# Side-chain swaps in a minibinder against a SnoaL-like protein

A phenylalanine on a β-strand marked the middle of the binding site on the target, a SnoaL-like domain-containing protein from Actinomycetes. A helix ran beside it, and charged residues lined the rim.

Target sequence: MTTTATPVLARWFEYMDSDDPDRVLTMITDDFVMSVQFSRGGGASTEFVGDRAALIGYLAQREKSTLVHHLDAGAVVDGHELVLGRTTRDGAFEASFNASAQVDADGRVRRLLIARTPELSFAR

Starting minibinder, 81 residues: DDDADDPFPGRVLTFEGLQALVRQYAAAEPNSEESAYAFFNLYSYVRRLLRRAAGTLSPEERAEAERLLREMDAFIERKRR

The two are predicted to dock like this:
């Protein structure tokens, strides 16, 4: 199985995991909005929602960490990139996630949906 | 984003909702992805509250929301220097 089908999301997470994550701001439209469904496990979850200005705030608040996003599978359907991924912290599994990006004709992300949970691993 | 074609459907913006998000941010583990997302959500909410629902706020509530927004803007500006 290959993950090269989702180049926009691959670059997004490459930037997010890098020393200069602000580069994701070059990848979004003026009307960008994203939502993250963030599960802590045990049935507790929270939705975080925001636009471009909020993403700037996220980047300002965000501390460098050992978190790494791994894209395990992906597809493109009707102008959307769809990813199954997982995160690790210090090399240890932290969470599984889905990401869905609506990509415009210029290759920029207009909408991004992420759902993440520590309760299920797809690792073999 | 902006007003008439709100991409945030179904959400009623209130001062009580803002206060809940302040508590959510304060409860998140410091320096975590969750805390960064909670900041993100709070910043989005307070901006939308003041833009779209300021008329529903008491003078005291409006002043507090504006103070919070100024504080968050100042934090962002300082961190991006």
């Amino acid at each position: 199985m290959t993950t090269t089908a989702t180049p926009v999301l691959a670059r997004w997470f490459e930037y997010m995991d890098s020393d200069d994550p602000d580069r994701v701001l070059t990848m979004i439209t003026d009307d960008f909005v994203m939502s993250v469904q963030f599960s802590r496990g045990g049935g507790a979850s929270t939705e975080f929602v925001g636009d471009r200005a909020a993403l700037i705030g996220y980047l300002a608040q965000r501390e460098k960490s050992t978190l790494v996003h791994h894209l395990d599978a992906g597809a493109v359907v009707d102008g959307h990139e769809l990813v199954l991924g997982r995160t690790t912290r210090d090399g240890a599994f932290e969470a599984s996630f889905n990401a869905s990006a609506q990509v415009d004709a210029d290759g920029r992300v207009r909408r991004l949906l992420i759902a993440r949970t520590p309760e299920l691993s797809f690792a073999r | 984003d902006d007003d008439a074609d709100d991409p945030f459907p179904g959400r009623v913006l209130t001062f009580e909702g803002l206060q809940a998000l302040v508590r959510q941010y304060a409860a998140a583990e410091p320096n975590s992805e969750e805390s960064a997302y909670a900041f993100f959500n709070l910043y989005s909410y307070v901006r939308r509250l003041l833009r779209r629902a300021a008329g529903t706020l008491s003078p005291e509530e409006r002043a507090e929301a504006e103070r919070l927004l100024r504080e968050m803007d100042a934090f962002i500006e300082r961190k991006r220097r």

The binder laid its second helix between that phenylalanine, F48, and the target helix bearing Y58 and Q61. All structures and binding effects described here were computed rather than measured. Each variant was compared with the parent sequence, meaning the best design up to that point, and every swap was made in the binder.

## Q24I/I76L

Binder Q24, in the first helix, grazed target T46 and F48, while I76, in the third, rested on target G57 and A60. Taken together, Q24I/I76L worsened predicted binding greatly. No reliable pose emerged, so neither swap could be singled out.

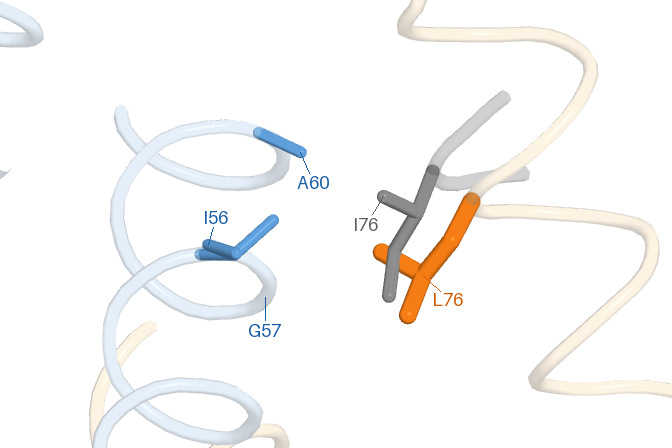
I76L near target I56, G57 and A60, with the old side chain gray, the new one orange and target residues blue. These views use one predicted model apiece and draw its polar contacts as dashes; the text goes by what most predictions agree on, which may be fewer bonds.

## E34W

Binder E34, in the second helix, lay against target F38 and F48 and formed a salt bridge with R40. The predicted affinity of the E34W variant came out far behind that of the parent sequence. Its placement was uncertain, but tryptophan cannot pair with arginine's charge and may have been too bulky.

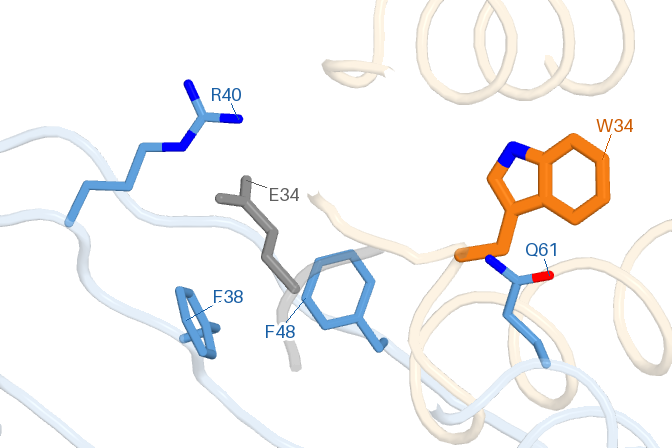
E34W laid onto the earlier design's pose, with target F38, R40 and F48.

## F75I

Binder F75, in the third helix, covered target A60 and Q61. Once the binder acquired F75I, the complex was expected to be much less stable. Isoleucine only brushed Q61, and binder F8 and E34 lost touch with target G50 and F38, respectively. The shorter, branched side chain probably lacked the ring's reach.

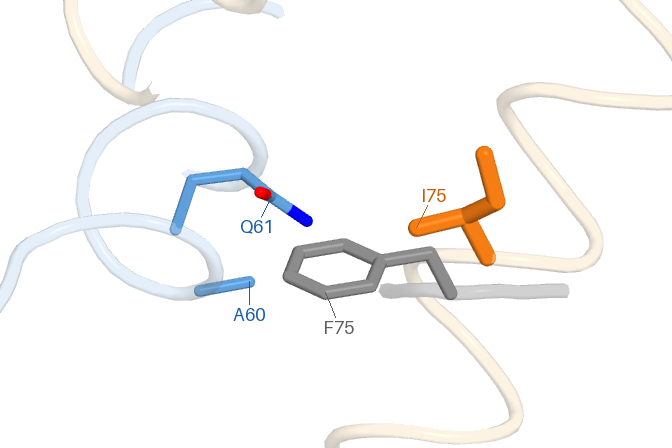
F75I beside target A60 and Q61.

## E33W/A36R

In the second helix, binder E33 hydrogen-bonded to target Y58, paired with R62 and touched L67, while binder A36 nestled against target Y58, Q61 and R62. With E33W/A36R, the modeled interaction was severely undermined. No dependable pose remained, perhaps because the polar bonds were gone or because arginine crowded a space suited to a methyl group.

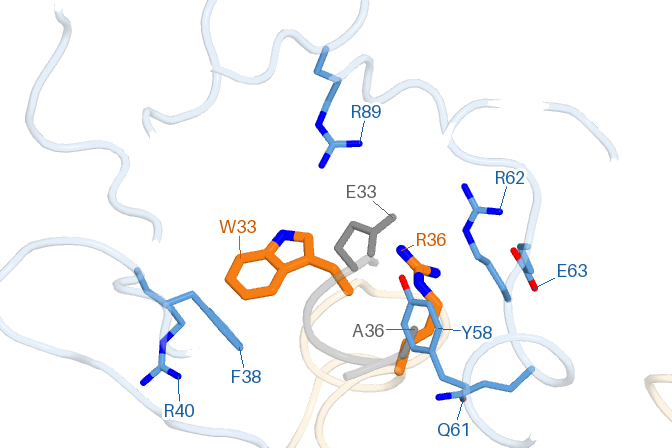
E33W/A36R among target residues including Y58, Q61 and R62.

## Y37T/F39I

Two rings on the binder's second helix were replaced: Y37, which contacted target V36, F48 and Y58, and F39, which lay over target G57 and Q61. Modeling suggested that Y37T/F39I loosened binding sharply. The binder could not be placed with confidence, plausibly because the smaller side chains left surface uncovered.

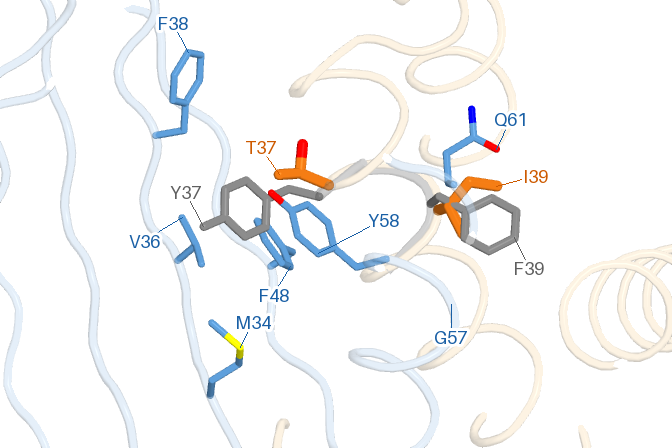
Y37T/F39I with target V36, F48, G57, Y58 and Q61.

## F40I

Binder F40, midway along the second helix, filled a pocket formed by target M34, F48, V49, G50, A54, L55 and Y58. The swap considered here, F40I, made predicted binding far worse. It gave no trustworthy pose. Isoleucine is also hydrophobic, but branching close to the backbone may have suited neither pocket nor helix.

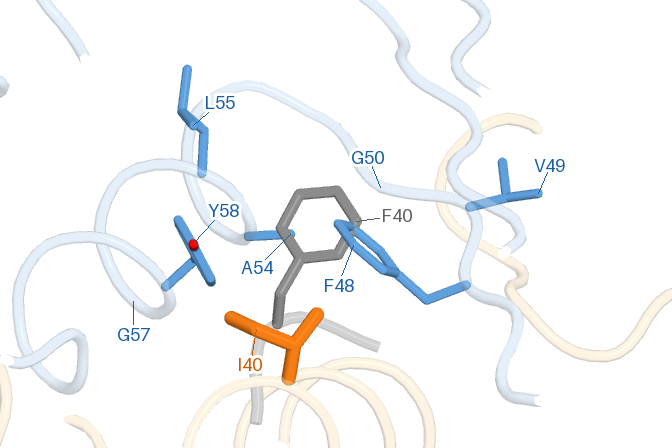
F40I with target F48, V49, G50, A54, L55 and Y58.

## R47F

Farther along the second helix, binder R47 formed a salt bridge with target D51. Set against the parent sequence, the R47F variant fell far behind in computed affinity. The arrangement of the chains was unresolved, though losing the charge pair was a likely cause.

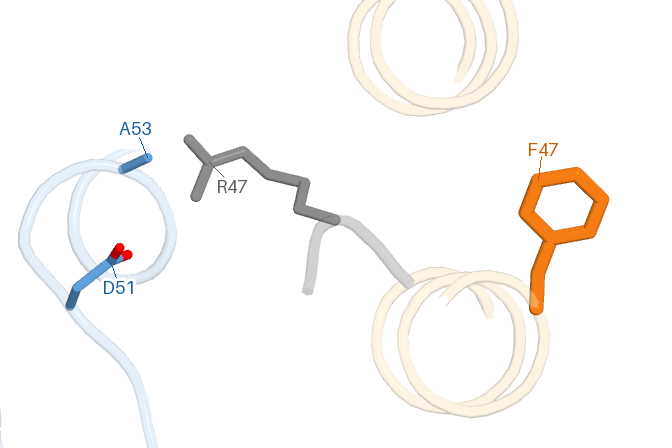
R47F laid onto the earlier design's pose, near target D51 and A53.

## D5S/F40M

Binder D5, in the N-terminal loop, had no lasting contact with the target, whereas F40 occupied the central pocket. With D5S/F40M in place, the complex was predicted to be much more stable, and this variant became the parent sequence.

S5 likewise found no steady partner. M40 kept the pocket contacts except target L55, and binder A38 now met target F48. Flexible, unbranched methionine may have let the helix settle more snugly, although neither swap was tested alone.

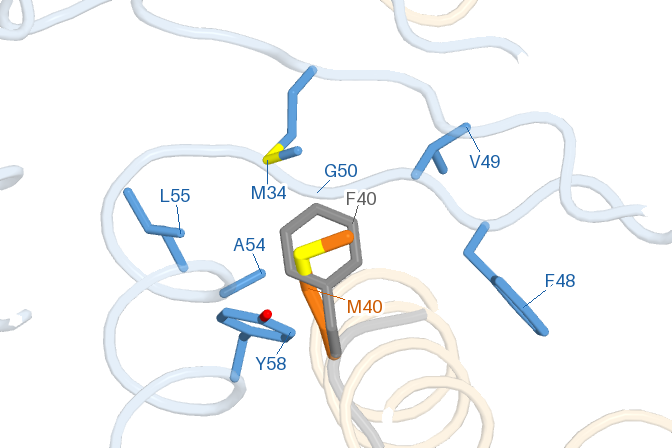
F40M amid target M34, F48, V49, G50, A54, L55 and Y58.

## Y43L/S44H

In the second helix, binder Y43 leaned on target A53 and A54, and binder S44 skimmed target V49, G50, D51 and A54. Owing to Y43L/S44H, the predicted interaction was greatly weakened. L43 held no steady contact, H44 touched only lightly, and the binder shifted, separating its F8 from target V33 and V49 and its Y25 from target Q61. Either the missing ring or the added bulk could have been responsible.

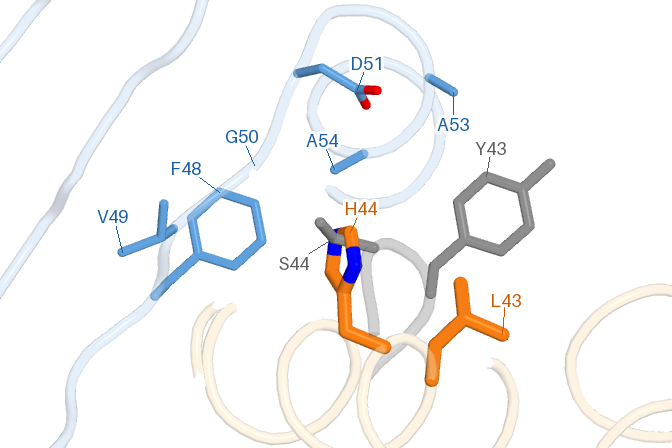
Y43L/S44H with target V49, G50, D51, A53 and A54.

## Y43L

Here binder Y43, which covered target A53 and A54, was changed alone. The modeled complex suggested that Y43L loosened binding drastically. Leucine again found no steady partner and the pose moved, with binder P7 and F8 losing contacts on the target's strands. This swap thus sufficed for a large predicted loss, probably because the broad ring helped position the helix.

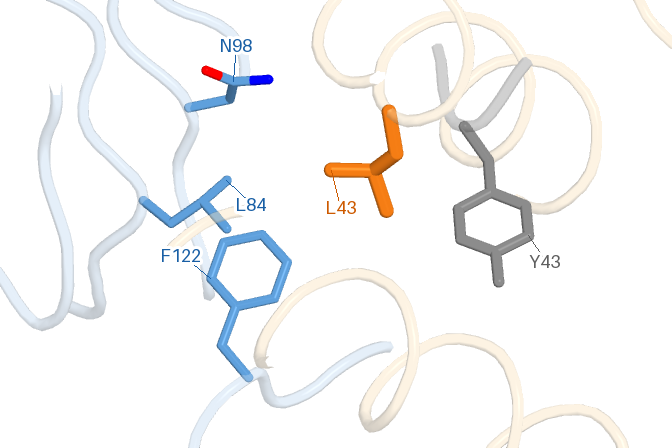
Y43L with the old binder laid onto the new pose, showing target L84, N98 and F122.

## S44A

Binder S44 sat just within reach of target V49, G50, D51 and A54. Considered alone, S44A improved predicted binding, and it joined D5S/F40M in the parent sequence.

A44 still only grazed the target, but the binder's loop rearranged. Its A4 and S5 met target D31, and A4 made a backbone hydrogen bond to target R111, while binder P7 and F8 left target V33. Alanine's preference for helices may have helped; the local contacts did not explain the gain.

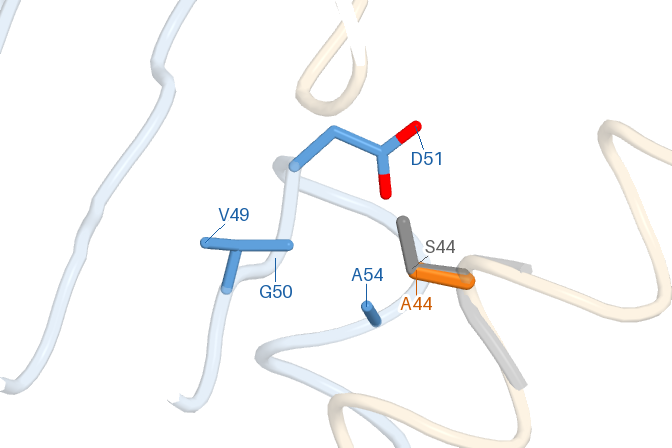
S44A facing target V49, G50, D51 and A54.

## S5Y/I76E

Binder S5 now touched target D31, and binder I76 lay on target G57 and A60. The predicted affinity of the S5Y/I76E variant trailed far behind that of the parent sequence. Y5 reached target V33 and R111, binder A4 lost its hold on D31 and R111, and E76 contacted target I56 instead of the former partners. A displaced loop or a charge on a nonpolar patch could each have been costly.

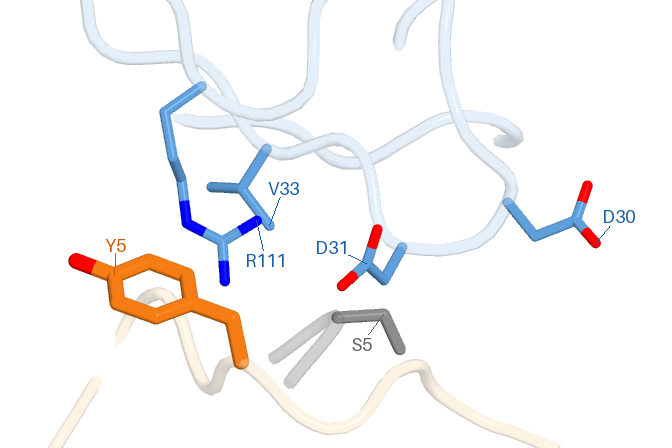
S5Y near target D30, D31, V33 and R111.

## F75H

The ring of binder F75 rested on target A60 and Q61. Given F75H, the complex was expected to be about as stable as before, and the swap was not carried forward. Histidine hydrogen-bonded to Q61, while a salt bridge between binder R11 and target E47 disappeared. The new bond may have offset the lost packing, which isoleucine could not do.

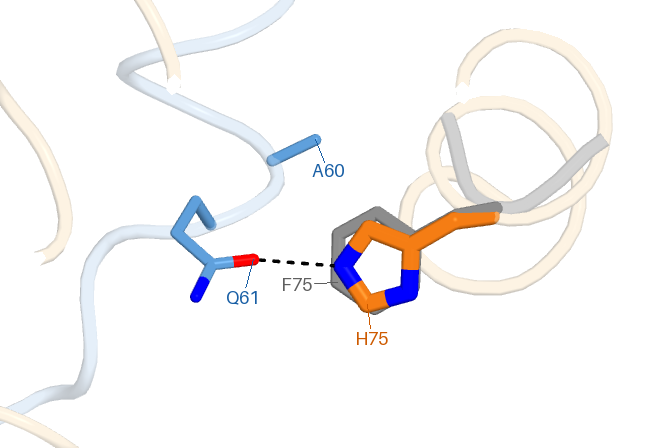
F75H beside target A60 and Q61.

## Y37K

Binder Y37 lay among target V36, F38, F48 and Y58. Because of Y37K, the computed interaction was badly undermined. No convincing pose was obtained. Lysine presumably brought an unpaired charge into a largely aromatic patch without replacing the ring's surface.

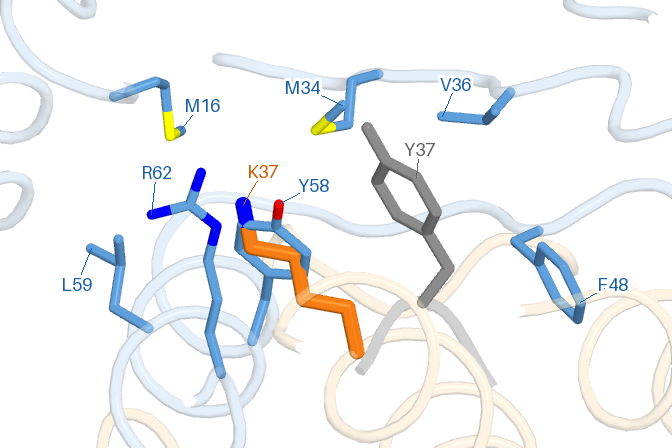
Y37K laid onto the earlier design's pose, with target M34, V36, F48 and Y58.

## A4Q/F8M

In the loop, binder A4 engaged target D31 and R111, and binder F8 touched target V49. The model suggested that A4Q/F8M loosened binding relative to the parent sequence. M8 still reached V49, but Q4 had no steady contact, binder S5 left D31, and binder P7 moved from target V49 and G50 to V33. Release of the loop's tip seemed the likely cause, though either swap could have triggered it.

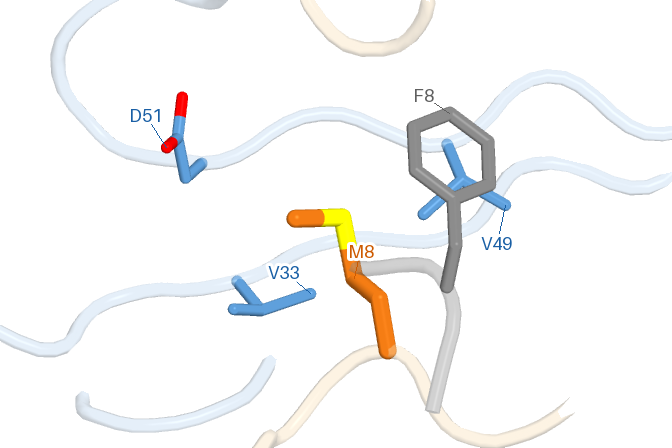
F8M near target V33, V49 and D51.

## E34F/F39L

Binder E34 paired with target R40 alongside F38 and F48, and binder F39 covered target G57 and Q61. Considered as a pair, E34F/F39L made predicted binding much worse. The pose was indeterminate. As with E34W, the partner for R40 was gone, and the smaller leucine may have added to the loss.

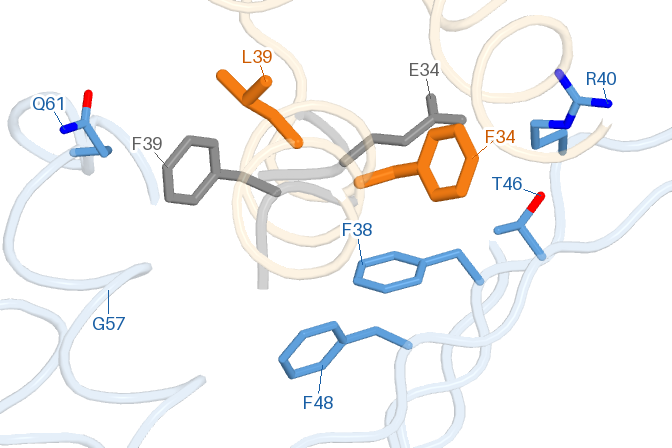
E34F/F39L with target F38, R40, F48, G57 and Q61.

## R47A

Binder R47 still formed its salt bridge with target D51. In predicted affinity, the R47A variant came out far below the parent sequence. Alanine made no lasting contact and the binder shifted, its A4, Q24 and Y25 losing their packing against target D31, F48 and Q61, respectively. Since large and small nonpolar replacements both fared poorly, the charge was probably what mattered.

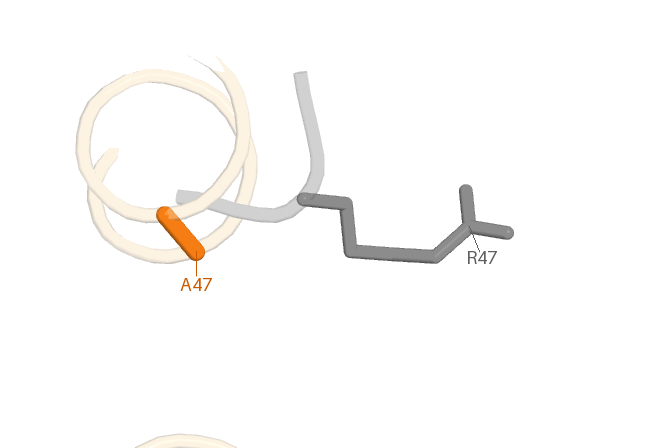
R47A with the old binder laid onto the new pose and no target residue close enough to be drawn.

## N31K/M40L

Binder N31, in the loop before the second helix, touched target E63, and binder M40 filled the pocket beside target F48 and Y58. On acquiring N31K/M40L, the binder was predicted to form a far less stable complex. No credible pose was found. Branched leucine may have fitted poorly, as proposed for isoleucine, but the lysine's effect could not be separated.

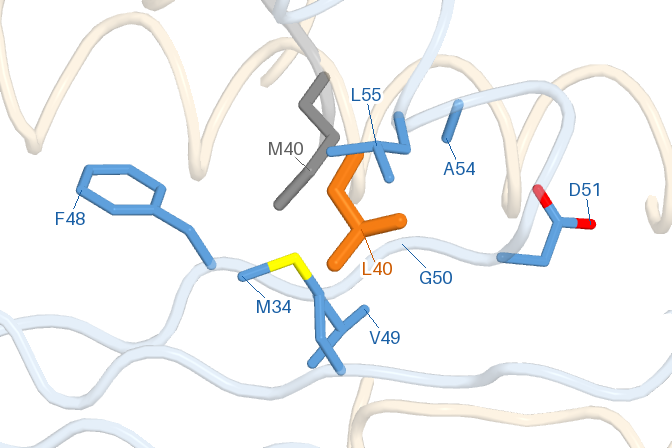
M40L laid onto the earlier design's pose, with target M34, F48, V49, G50 and A54.

## The resulting design and the target's preferences

The best design overall was D5S/F40M/S44A, predicted to bind far better than the start and modeled with a confident interface.

Final sequence: DDDASDPFPGRVLTFEGLQALVRQYAAAEPNSEESAYAFMNLYAYVRRLLRRAAGTLSPEERAEAERLLREMDAFIERKRR

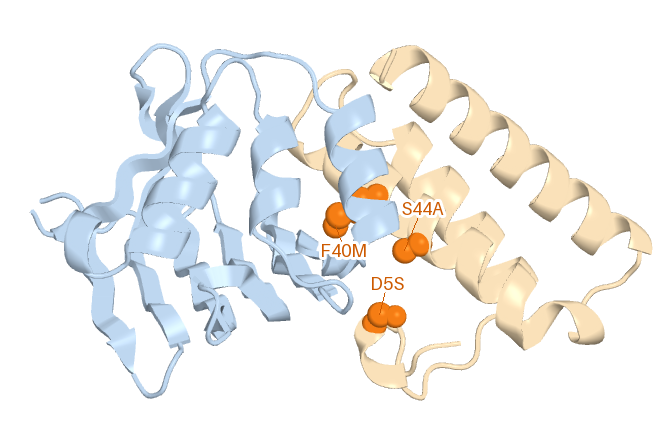
The whole final complex, with the target pale blue, the binder pale orange and the side chains of D5S/F40M/S44A as orange spheres.

The predictions favored an interface carried by the binder's second helix. At its center they preferred methionine at position 40, tested together with serine at 5, in the pocket between target F48 and Y58. Around it they favored tyrosine at 37 against the aromatic patch, tyrosine at 43 over target A53 and A54, and a small alanine at 44. On the third helix, position 75 accepted either phenylalanine or histidine, flat rings able to engage target Q61.

At the rim, the models favored complementary charges, with binder R47 opposite target D51 and binder E34 opposite target R40. Keeping binder E33, A36, F39 and I76, along with a loop able to reach target D31 and R111, was also consistent with the predictions, although that evidence came largely from paired swaps. The changes to avoid were branched aliphatic residues in place of rings or of the pocket methionine, a positive charge at position 37, and nonpolar replacements for the salt-bridging residues at 34 and 47.